# A minibinder for ribosomal protein eS24

The target is small ribosomal subunit protein eS24 from a Candidatus Bathyarchaeota archaeon.

Target sequence: MQIKIISETYNPLLKRKEITFEINHTQTGGTPSRFEVRKALAQIAKADLDRVYIRKFETKTGTMTAVGTANIYDAVEQAKLVEPKYIILRNQPPEKPKEEEGEESK

Starting binder, 85 residues: GEDEEKLIVNFAVRGEALLRLYREKGYYRLAERLERAIDRLKRKYDYEKLYEKYKKELPPVKGSSVSIEDFIIFIRAFEKFLEQQ

This is the structural model for those sequences.
């Protein structure tokens, strides 16, 4: 998966970067998970994972490319105050990764 | 801690600027909510001492084209902060 930041704007009132990004997922053959996108975007932006929140992303019709939006807060406590709870929950790791790892167990 | 103290100073400084702006725009009910939050914050904390400690780290407060949606979000975040204290 390759992620490119298309634009970013700083919101000084809410103390966050508001980002538009693009994902090329030709290599994976499918749309990556929200959490995988969150991790990759945090790495590209050189930001702590807990300050990054994916709002949405949608595959462009007829392509292996998705476009999305995210917020990167100056601090985790700012994120917890400002970002809606349902977005925070949607950005958490899946609750059942251990069951998938159990299926992969040796 | 320091992050909490910086939030206090930022909420007050940004809040006062937005209070004036949105009163002029006629958003009196939202401005009243914000004013109450500012008053509660200044009564609960020694704001003057914290302001002097952190004033050099404050970005300039500019009248900006802040959307009404962002203003509402700011007020809610401010109120949530006060409830946690």
């Amino acid at each position: 998966m390759q992620i490119k930041i298309i634009s970013e704007t700083y919101n000084p009132l809410l103390k966050r970067k508001e980002i538009t990004f693009e994902i090329n997922h030709t290599q994976t053959g499918g749309t990556p998970s929200r959490f995988e996108v969150r991790k990759a975007l945090a790495q590209i932006a050189k930001a702590d994972l807990d300050r990054v929140y994916i709002r949405k992303f949608e595959t462009k019709t007829g392509t292996m490319t998705a476009v999305g939006t995210a917020n990167i807060y100056d601090a985790v406590e700012q994120a917890k105050l400002v970002e809606p709870k349902y977005i925070i929950l949607r950005n958490q790791p899946p609750e059942k990764p251990k069951e998938e790892e159990g299926e992969e167990s040796k | 801690g320091e992050d909490e103290e910086k939030l206090i100073v930022n909420f007050a400084v940004r809040g006062e600027a937005l209070l004036r702006l949105y009163r002029e725009k006629g958003y009196y009910r939202l401005a009243e909510r914000l004013e109450r939050a500012i008053d509660r914050l200044k009564r609960k904390y020694d704001y003057e001492k914290l302001y002097e400690k952190y004033k050099k780290e404050l970005p300039p407060v500019k009248g900006s084209s802040v959307s009404i949606e962002d203003f509402i979000i700011f007020i809610r975040a401010f109120e949530k902060f006060l409830e946690q204290q």

The site has two hydrophobic patches: a target loop carrying Pro12, Leu13 and Leu14, flanked by strand residues Asn11 and Lys15, and a target helix presenting Leu81. The binder meets them with helices 1 and 4 and a loop. Its Leu18, Val66, Asp70, Ile73 and Phe74 cover the first patch, while its Phe11, Ala77, Lys80 and Phe81 surround the second.

All structures and effects on binding here are computed, not measured, and reflect how a structure prediction model judges the interface. Each variant is built on and compared with the template, the best design so far. Replacements are always in the binder.

Variant 1. Lys80 to Trp changes a helix 4 residue that rests against target Leu81. The predicted grip on the target loosens sharply, and the template stays. No reliable pose emerges, but a rigid indole may fit poorly where a slender, flexible chain lay.

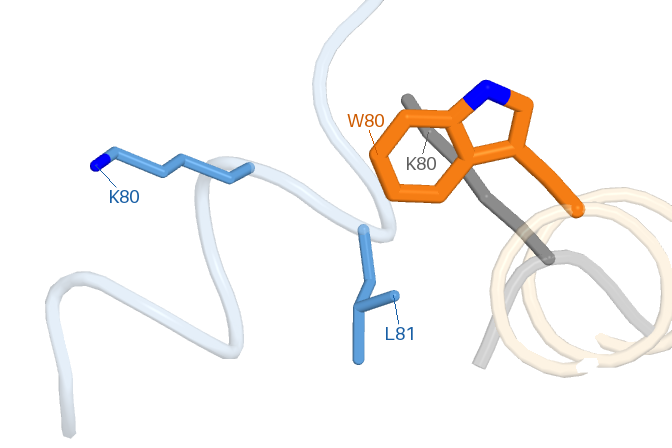
Lys80 to Trp overlaid on the template's pose near target Lys80 and Leu81, with the old side chain gray, the new one orange and target residues blue. Dashes in these pictures mark polar contacts in a single prediction; the text goes by what most predictions agree on, which may be fewer bonds.

Variant 2. Leu18 to Gln alters a helix 1 contact with target Leu13. Alongside it, Asp70 to Leu replaces a helix 4 residue that hydrogen-bonds to target Asn11, touches target Leu14 and lies near the like-charged target Glu18. The pair makes predicted binding far weaker and is dropped. The binder's placement is uncertain, and either the lost hydrogen-bonding group or the added polarity beside a leucine could be responsible.

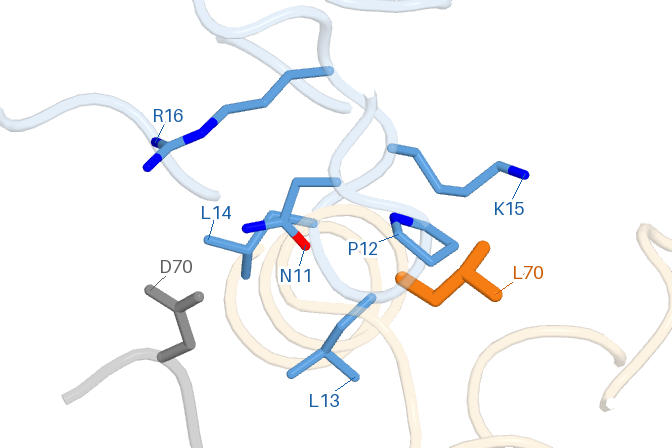
Asp70 to Leu overlaid on the template's pose, with target Asn11 through Arg16.

Variant 3. Leu18 to Val shortens the side chain against target Leu13, and Phe71 to Met changes a helix 4 residue with no consistent target contact. The pair probably makes no difference to modelled binding, so the template stays. Val18 still meets target Leu13, Met71 grazes it, and binder Arg14 gains a hydrogen bond to the backbone of target Pro12. A smaller hydrophobic residue seems adequate at position 18.

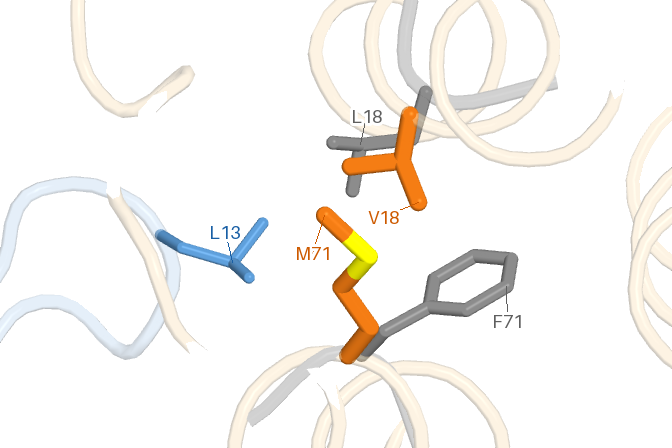
Leu18 to Val and Phe71 to Met beside target Leu13.

Variant 4. Gln84 to Val replaces a helix 4 residue that only brushes target Leu81. In the prediction, it appears to compromise binding severely and is set aside. No dependable pose results, and so light a contact does not explain the loss, though valine's low helix propensity might contribute.

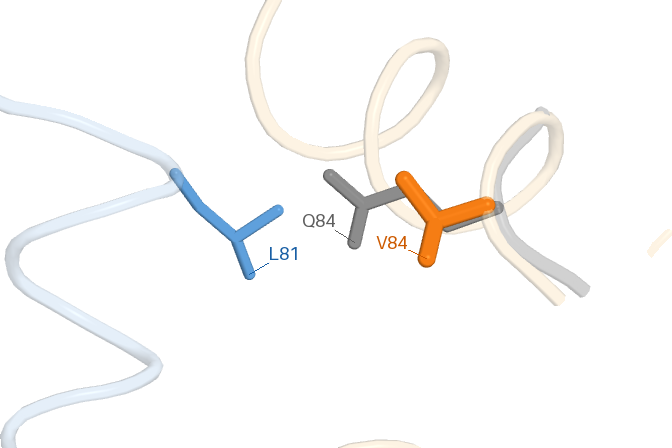
Gln84 to Val overlaid on the template's pose near target Leu81.

Variant 5. Phe11 to Val removes a helix 1 ring that lies against target Leu81. Carrying it, the modelled complex appears far less stable than the template, which stays. The binder has no clear placement, plausibly because valine is too short to cover that leucine.

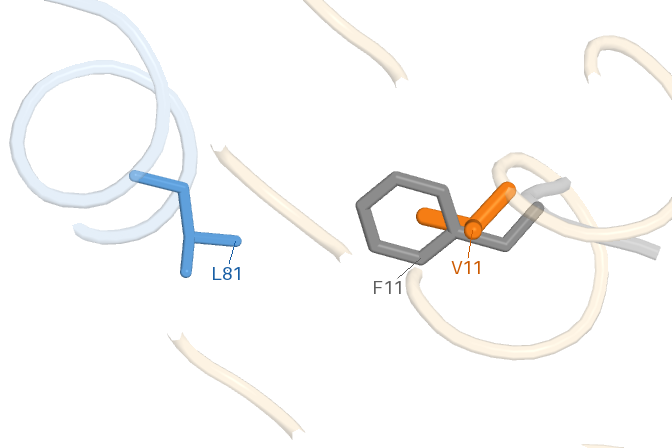
Phe11 to Val overlaid on the template's pose near target Leu81.

Variant 6. Leu7 to Phe enlarges a helix 1 residue that grazes target Gln78 and Leu81. With it come Asp70 to Leu, at the hydrogen bond to target Asn11, and Phe71 to Leu, at a position without steady contact. Here the replacements greatly lower predicted binding and are dropped. The pose is unresolved, and the Asp70 replacement shared with variant 2 is a suspect, though not isolated.

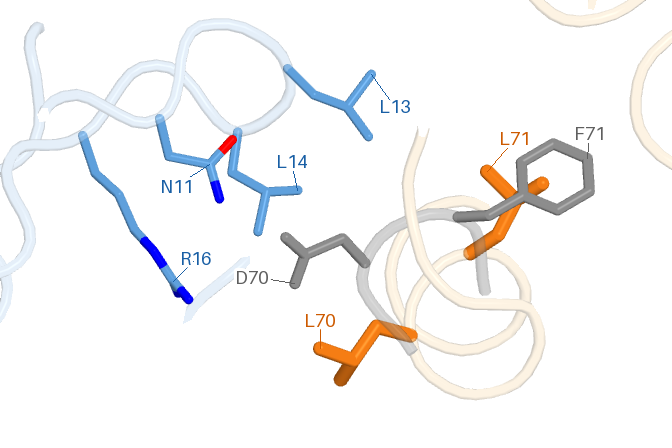
Asp70 to Leu and Phe71 to Leu overlaid on the template's pose, with target Asn11, Leu13, Leu14 and Arg16.

Variant 7. Phe11 to Leu, Phe81 to Ile and Gln84 to Asn shrink two rings that press on target Leu81 and a side chain that skims it. The computed grip loosens greatly, and none is kept. No trustworthy pose remains, perhaps because the smaller residues together leave that leucine poorly enclosed.

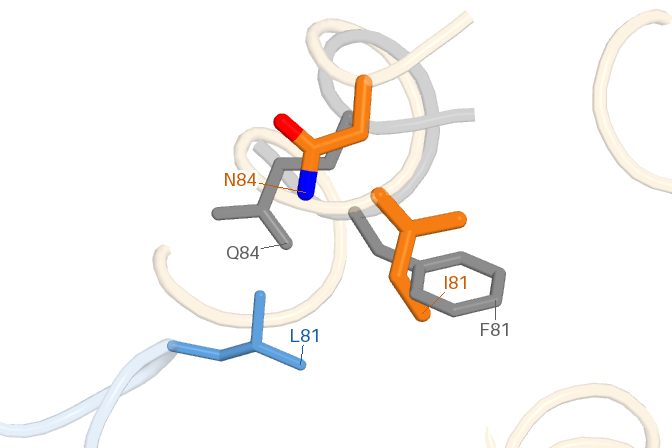
Phe81 to Ile and Gln84 to Asn overlaid on the template's pose near target Leu81.

Variant 8. Leu18 to Phe and Ala77 to Trp enlarge residues touching target Leu13 and Leu81, respectively. They make expected binding much weaker and are discarded. The model cannot place the binder reliably. Crowding is a reasonable guess, since tryptophan needs far more room than alanine, but either replacement could contribute.

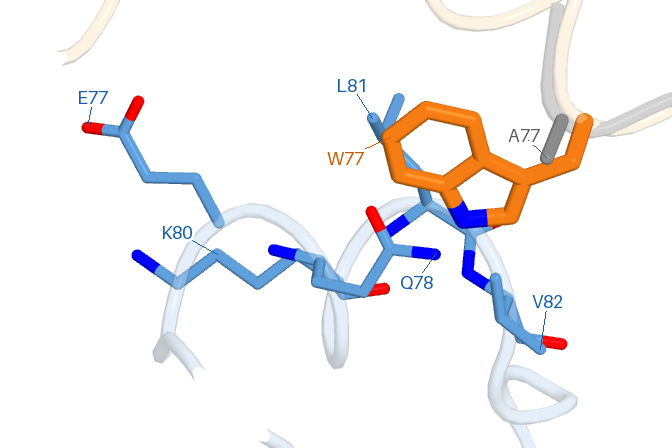
Ala77 to Trp overlaid on the template's pose, with target Glu77, Gln78, Lys80, Leu81 and Val82.

Variant 9. Glu4 to Arg reverses a helix 1 charge that has no steady partner, and Lys80 to Arg changes a contact with target Leu81. The pair is predicted to improve binding and becomes the template. Arg4 has no consistent contact in this model, while Arg80 keeps the packing and hydrogen-bonds to the backbone of target Lys80 and Leu81. A guanidinium group suits backbone carbonyls, which may explain the gain, although the two replacements are not separated.

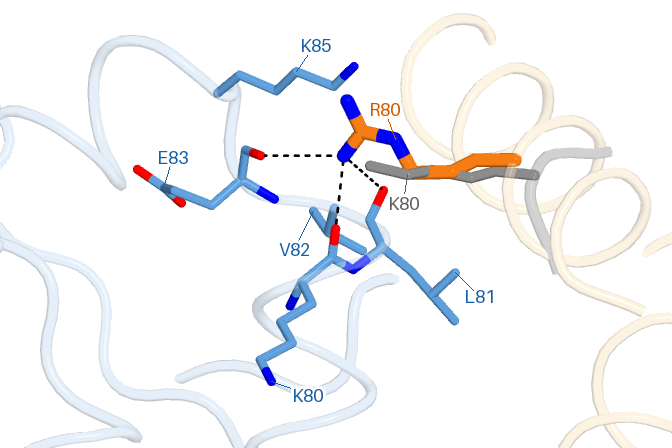
Binder Lys80 to Arg, with target Lys80, Leu81, Val82, Glu83 and Lys85.

Variant 10. Arg80 to Gly removes the side chain that makes those backbone bonds and lies along target Leu81. By the computation, it appears to compromise binding badly, so Arg80 stays. No settled pose emerges, probably because glycine offers neither interaction and also tends to destabilize helices.

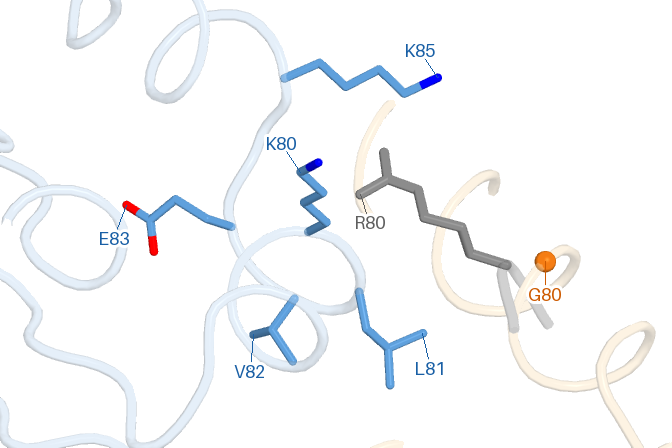
Arg80 to Gly, with target Lys80 through Glu83 and Lys85.

Variant 11. Phe11 to Val and Arg80 to Ile change two contacts with target Leu81, while Arg14 to Ile changes a helix 1 residue resting on target Leu13. Carrying all three, the predicted complex appears much less stable than the template, which stays. The pose is uncertain, but the loss fits the earlier result for Val11 alone, and isoleucine's side chain cannot hydrogen-bond.

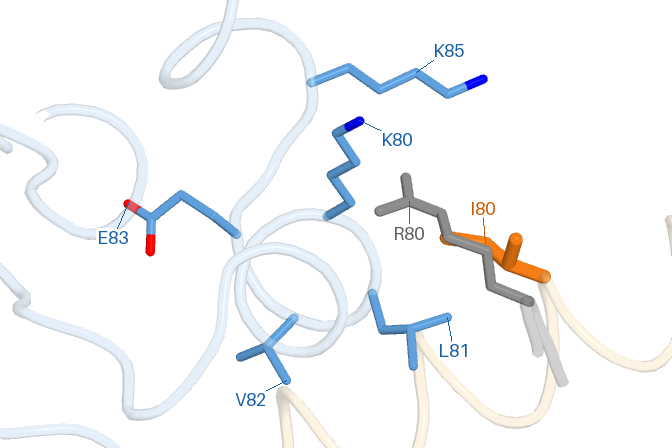
Arg80 to Ile overlaid on the template's pose, with target Lys80 through Glu83 and Lys85.

Variant 12. Arg14 to Asn puts a short, neutral residue in place of the long, charged one against target Leu13. Here the replacement raises predicted binding and enters the template. Asn14 keeps that contact, and binder loop residue Val61 now settles on target Pro12 and Leu13. The shorter side chain may give the two loops room to meet.

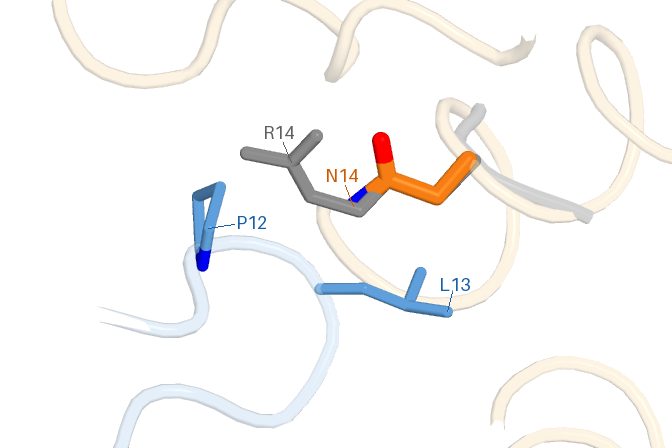
Arg14 to Asn beside target Pro12 and Leu13.

Variant 13. Arg4 to Lys changes a residue that, in the current template, forms a salt bridge with target Glu77. Phe74 to His changes a helix 4 ring lying on target Leu13. The modelled grip loosens drastically, and neither is kept. No reliable pose is available, but since lysine preserves the charge, a more polar ring against leucine seems the likelier cause.

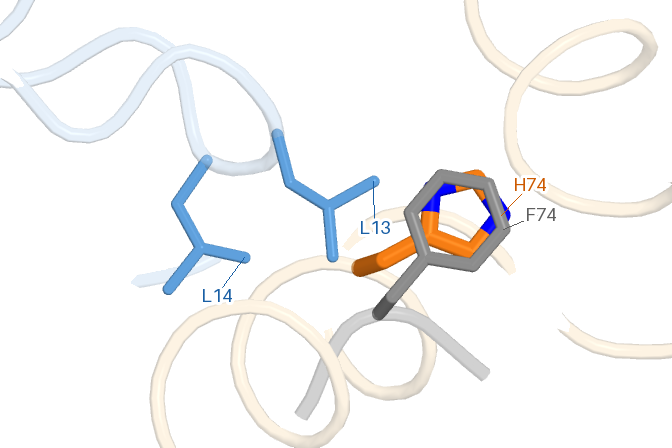
Phe74 to His overlaid on the template's pose near target Leu13 and Leu14.

Variant 14. Leu21 to Tyr in helix 1 and Leu58 to Val in a loop alter residues without steady target contacts, while Arg80 to Lys changes the partner of the target Lys80 and Leu81 backbone. The set makes predicted binding about the same, so the template stays. Tyr21 and Val58 find no consistent partners. The new lysine still lies on target Leu81 and keeps the bond to target Lys80, suggesting that it can serve here, unless the other replacements mask a cost.

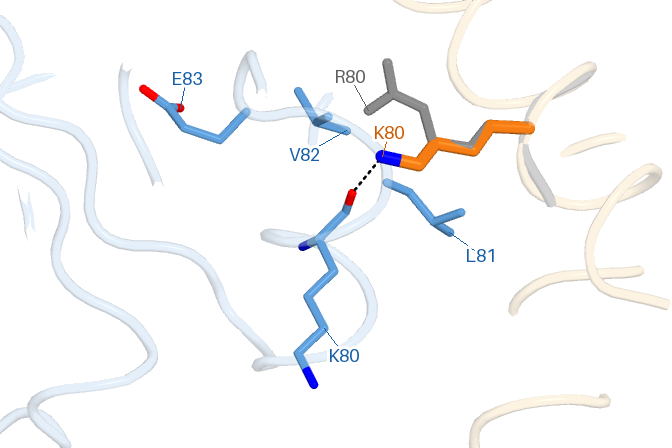
Arg80 to Lys, with target Lys80 through Glu83.

Variant 15. Asp70 to Leu, now alone, replaces the hydrogen-bond partner of target Asn11. It is predicted to impair binding severely and is dropped. The binder has no dependable pose, suggesting that this polar contact helps position it. This replacement could also suffice to explain variants 2 and 6.

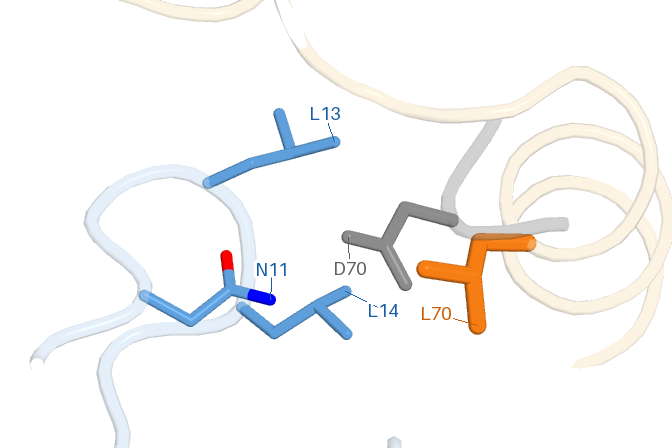
Asp70 to Leu overlaid on the template's pose, with target Asn11, Leu13 and Leu14.

Variant 16. Arg29 to Glu in helix 2, Lys55 to Arg in helix 3 and Lys62 to Ala in a loop all change residues lacking regular target contact. In the model, they appear to compromise binding and are not kept. Ala62 now meets target Leu13 and binder Pro60 meets target Pro12, but binder Val61 loses both contacts. The loop may have shifted unfavorably, though the change in charge could also matter.

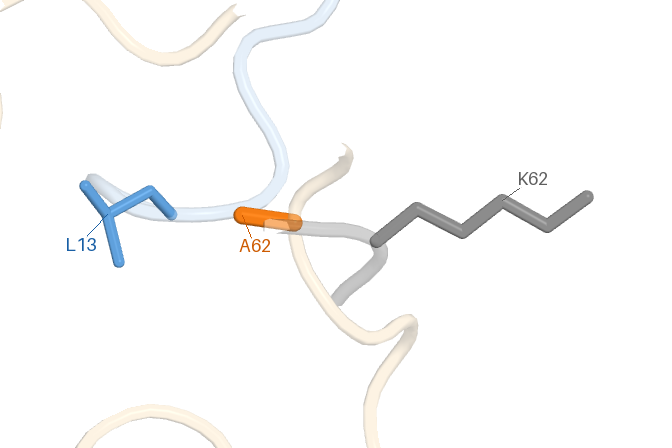
Lys62 to Ala beside target Leu13.

Variant 17. Leu21 to Tyr and Leu58 to Val return with Phe71 to Ala, all at positions without steady target contact. Carrying them, the computed complex appears more stable than the template, and all three are kept. Tyr21 still has no regular partner, Val58 grazes target Lys15, Ala71 brushes target Leu13, and binder Asp3 gains a contact with target Ala75. These modest changes hint at a repositioning but do not clearly explain the gain.

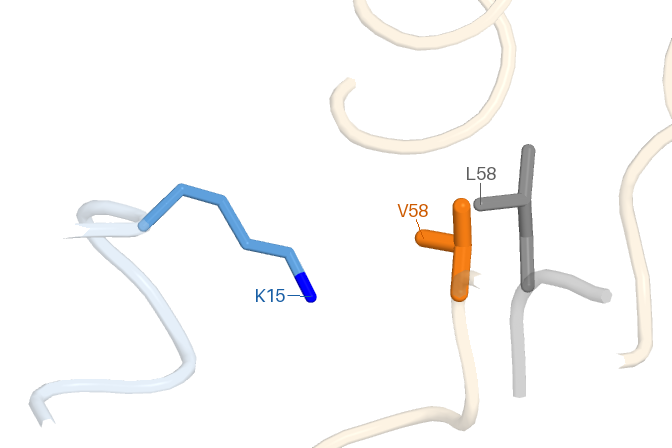
Leu58 to Val beside target Lys15.

Variant 17 is the best design overall, with a confidently modelled interface and far better predicted binding than the start. It carries Glu4 to Arg, Arg14 to Asn, Leu21 to Tyr, Leu58 to Val, Phe71 to Ala and Lys80 to Arg.

Final sequence: GEDREKLIVNFAVNGEALLRYYREKGYYRLAERLERAIDRLKRKYDYEKLYEKYKKEVPPVKGSSVSIEDAIIFIRAFERFLEQQ

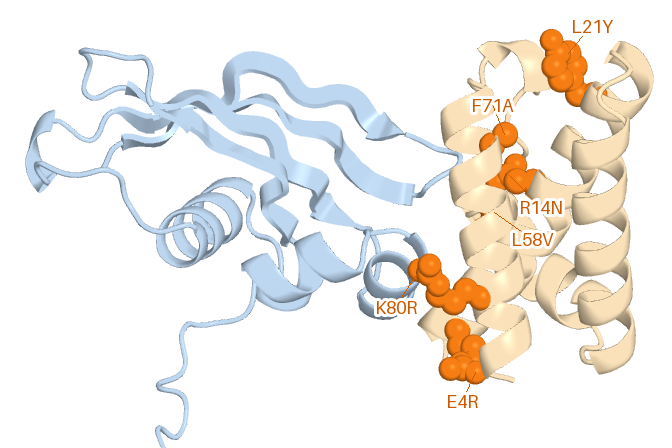
The final complex, with the target pale blue, the binder pale orange and side chains that differ from the start as orange spheres.

The predictions favor a binder that fits closely around both hydrophobic patches. Around target Leu81, that means binder Leu7, aromatic rings at 11 and 81, a small residue at 77, and a long, positive hydrogen-bond donor at 80, with arginine in the best design. They also favor keeping binder Gln84, despite its light contact. Nearby, binder Arg4 pairs with target Glu77.

At the target loop, the predictions favor binder Asp70 facing target Asn11, asparagine over arginine at binder position 14, and hydrophobic side chains at 18, 61, 66, 73 and 74. Position 71 can accept smaller residues. The clearest things to avoid are valine at 11 or 84, leucine at 70, and tryptophan or glycine at 80. Bulk at 18 or 77 and polarity at 18 or 74 also look unfavorable, though that evidence comes only from combined replacements.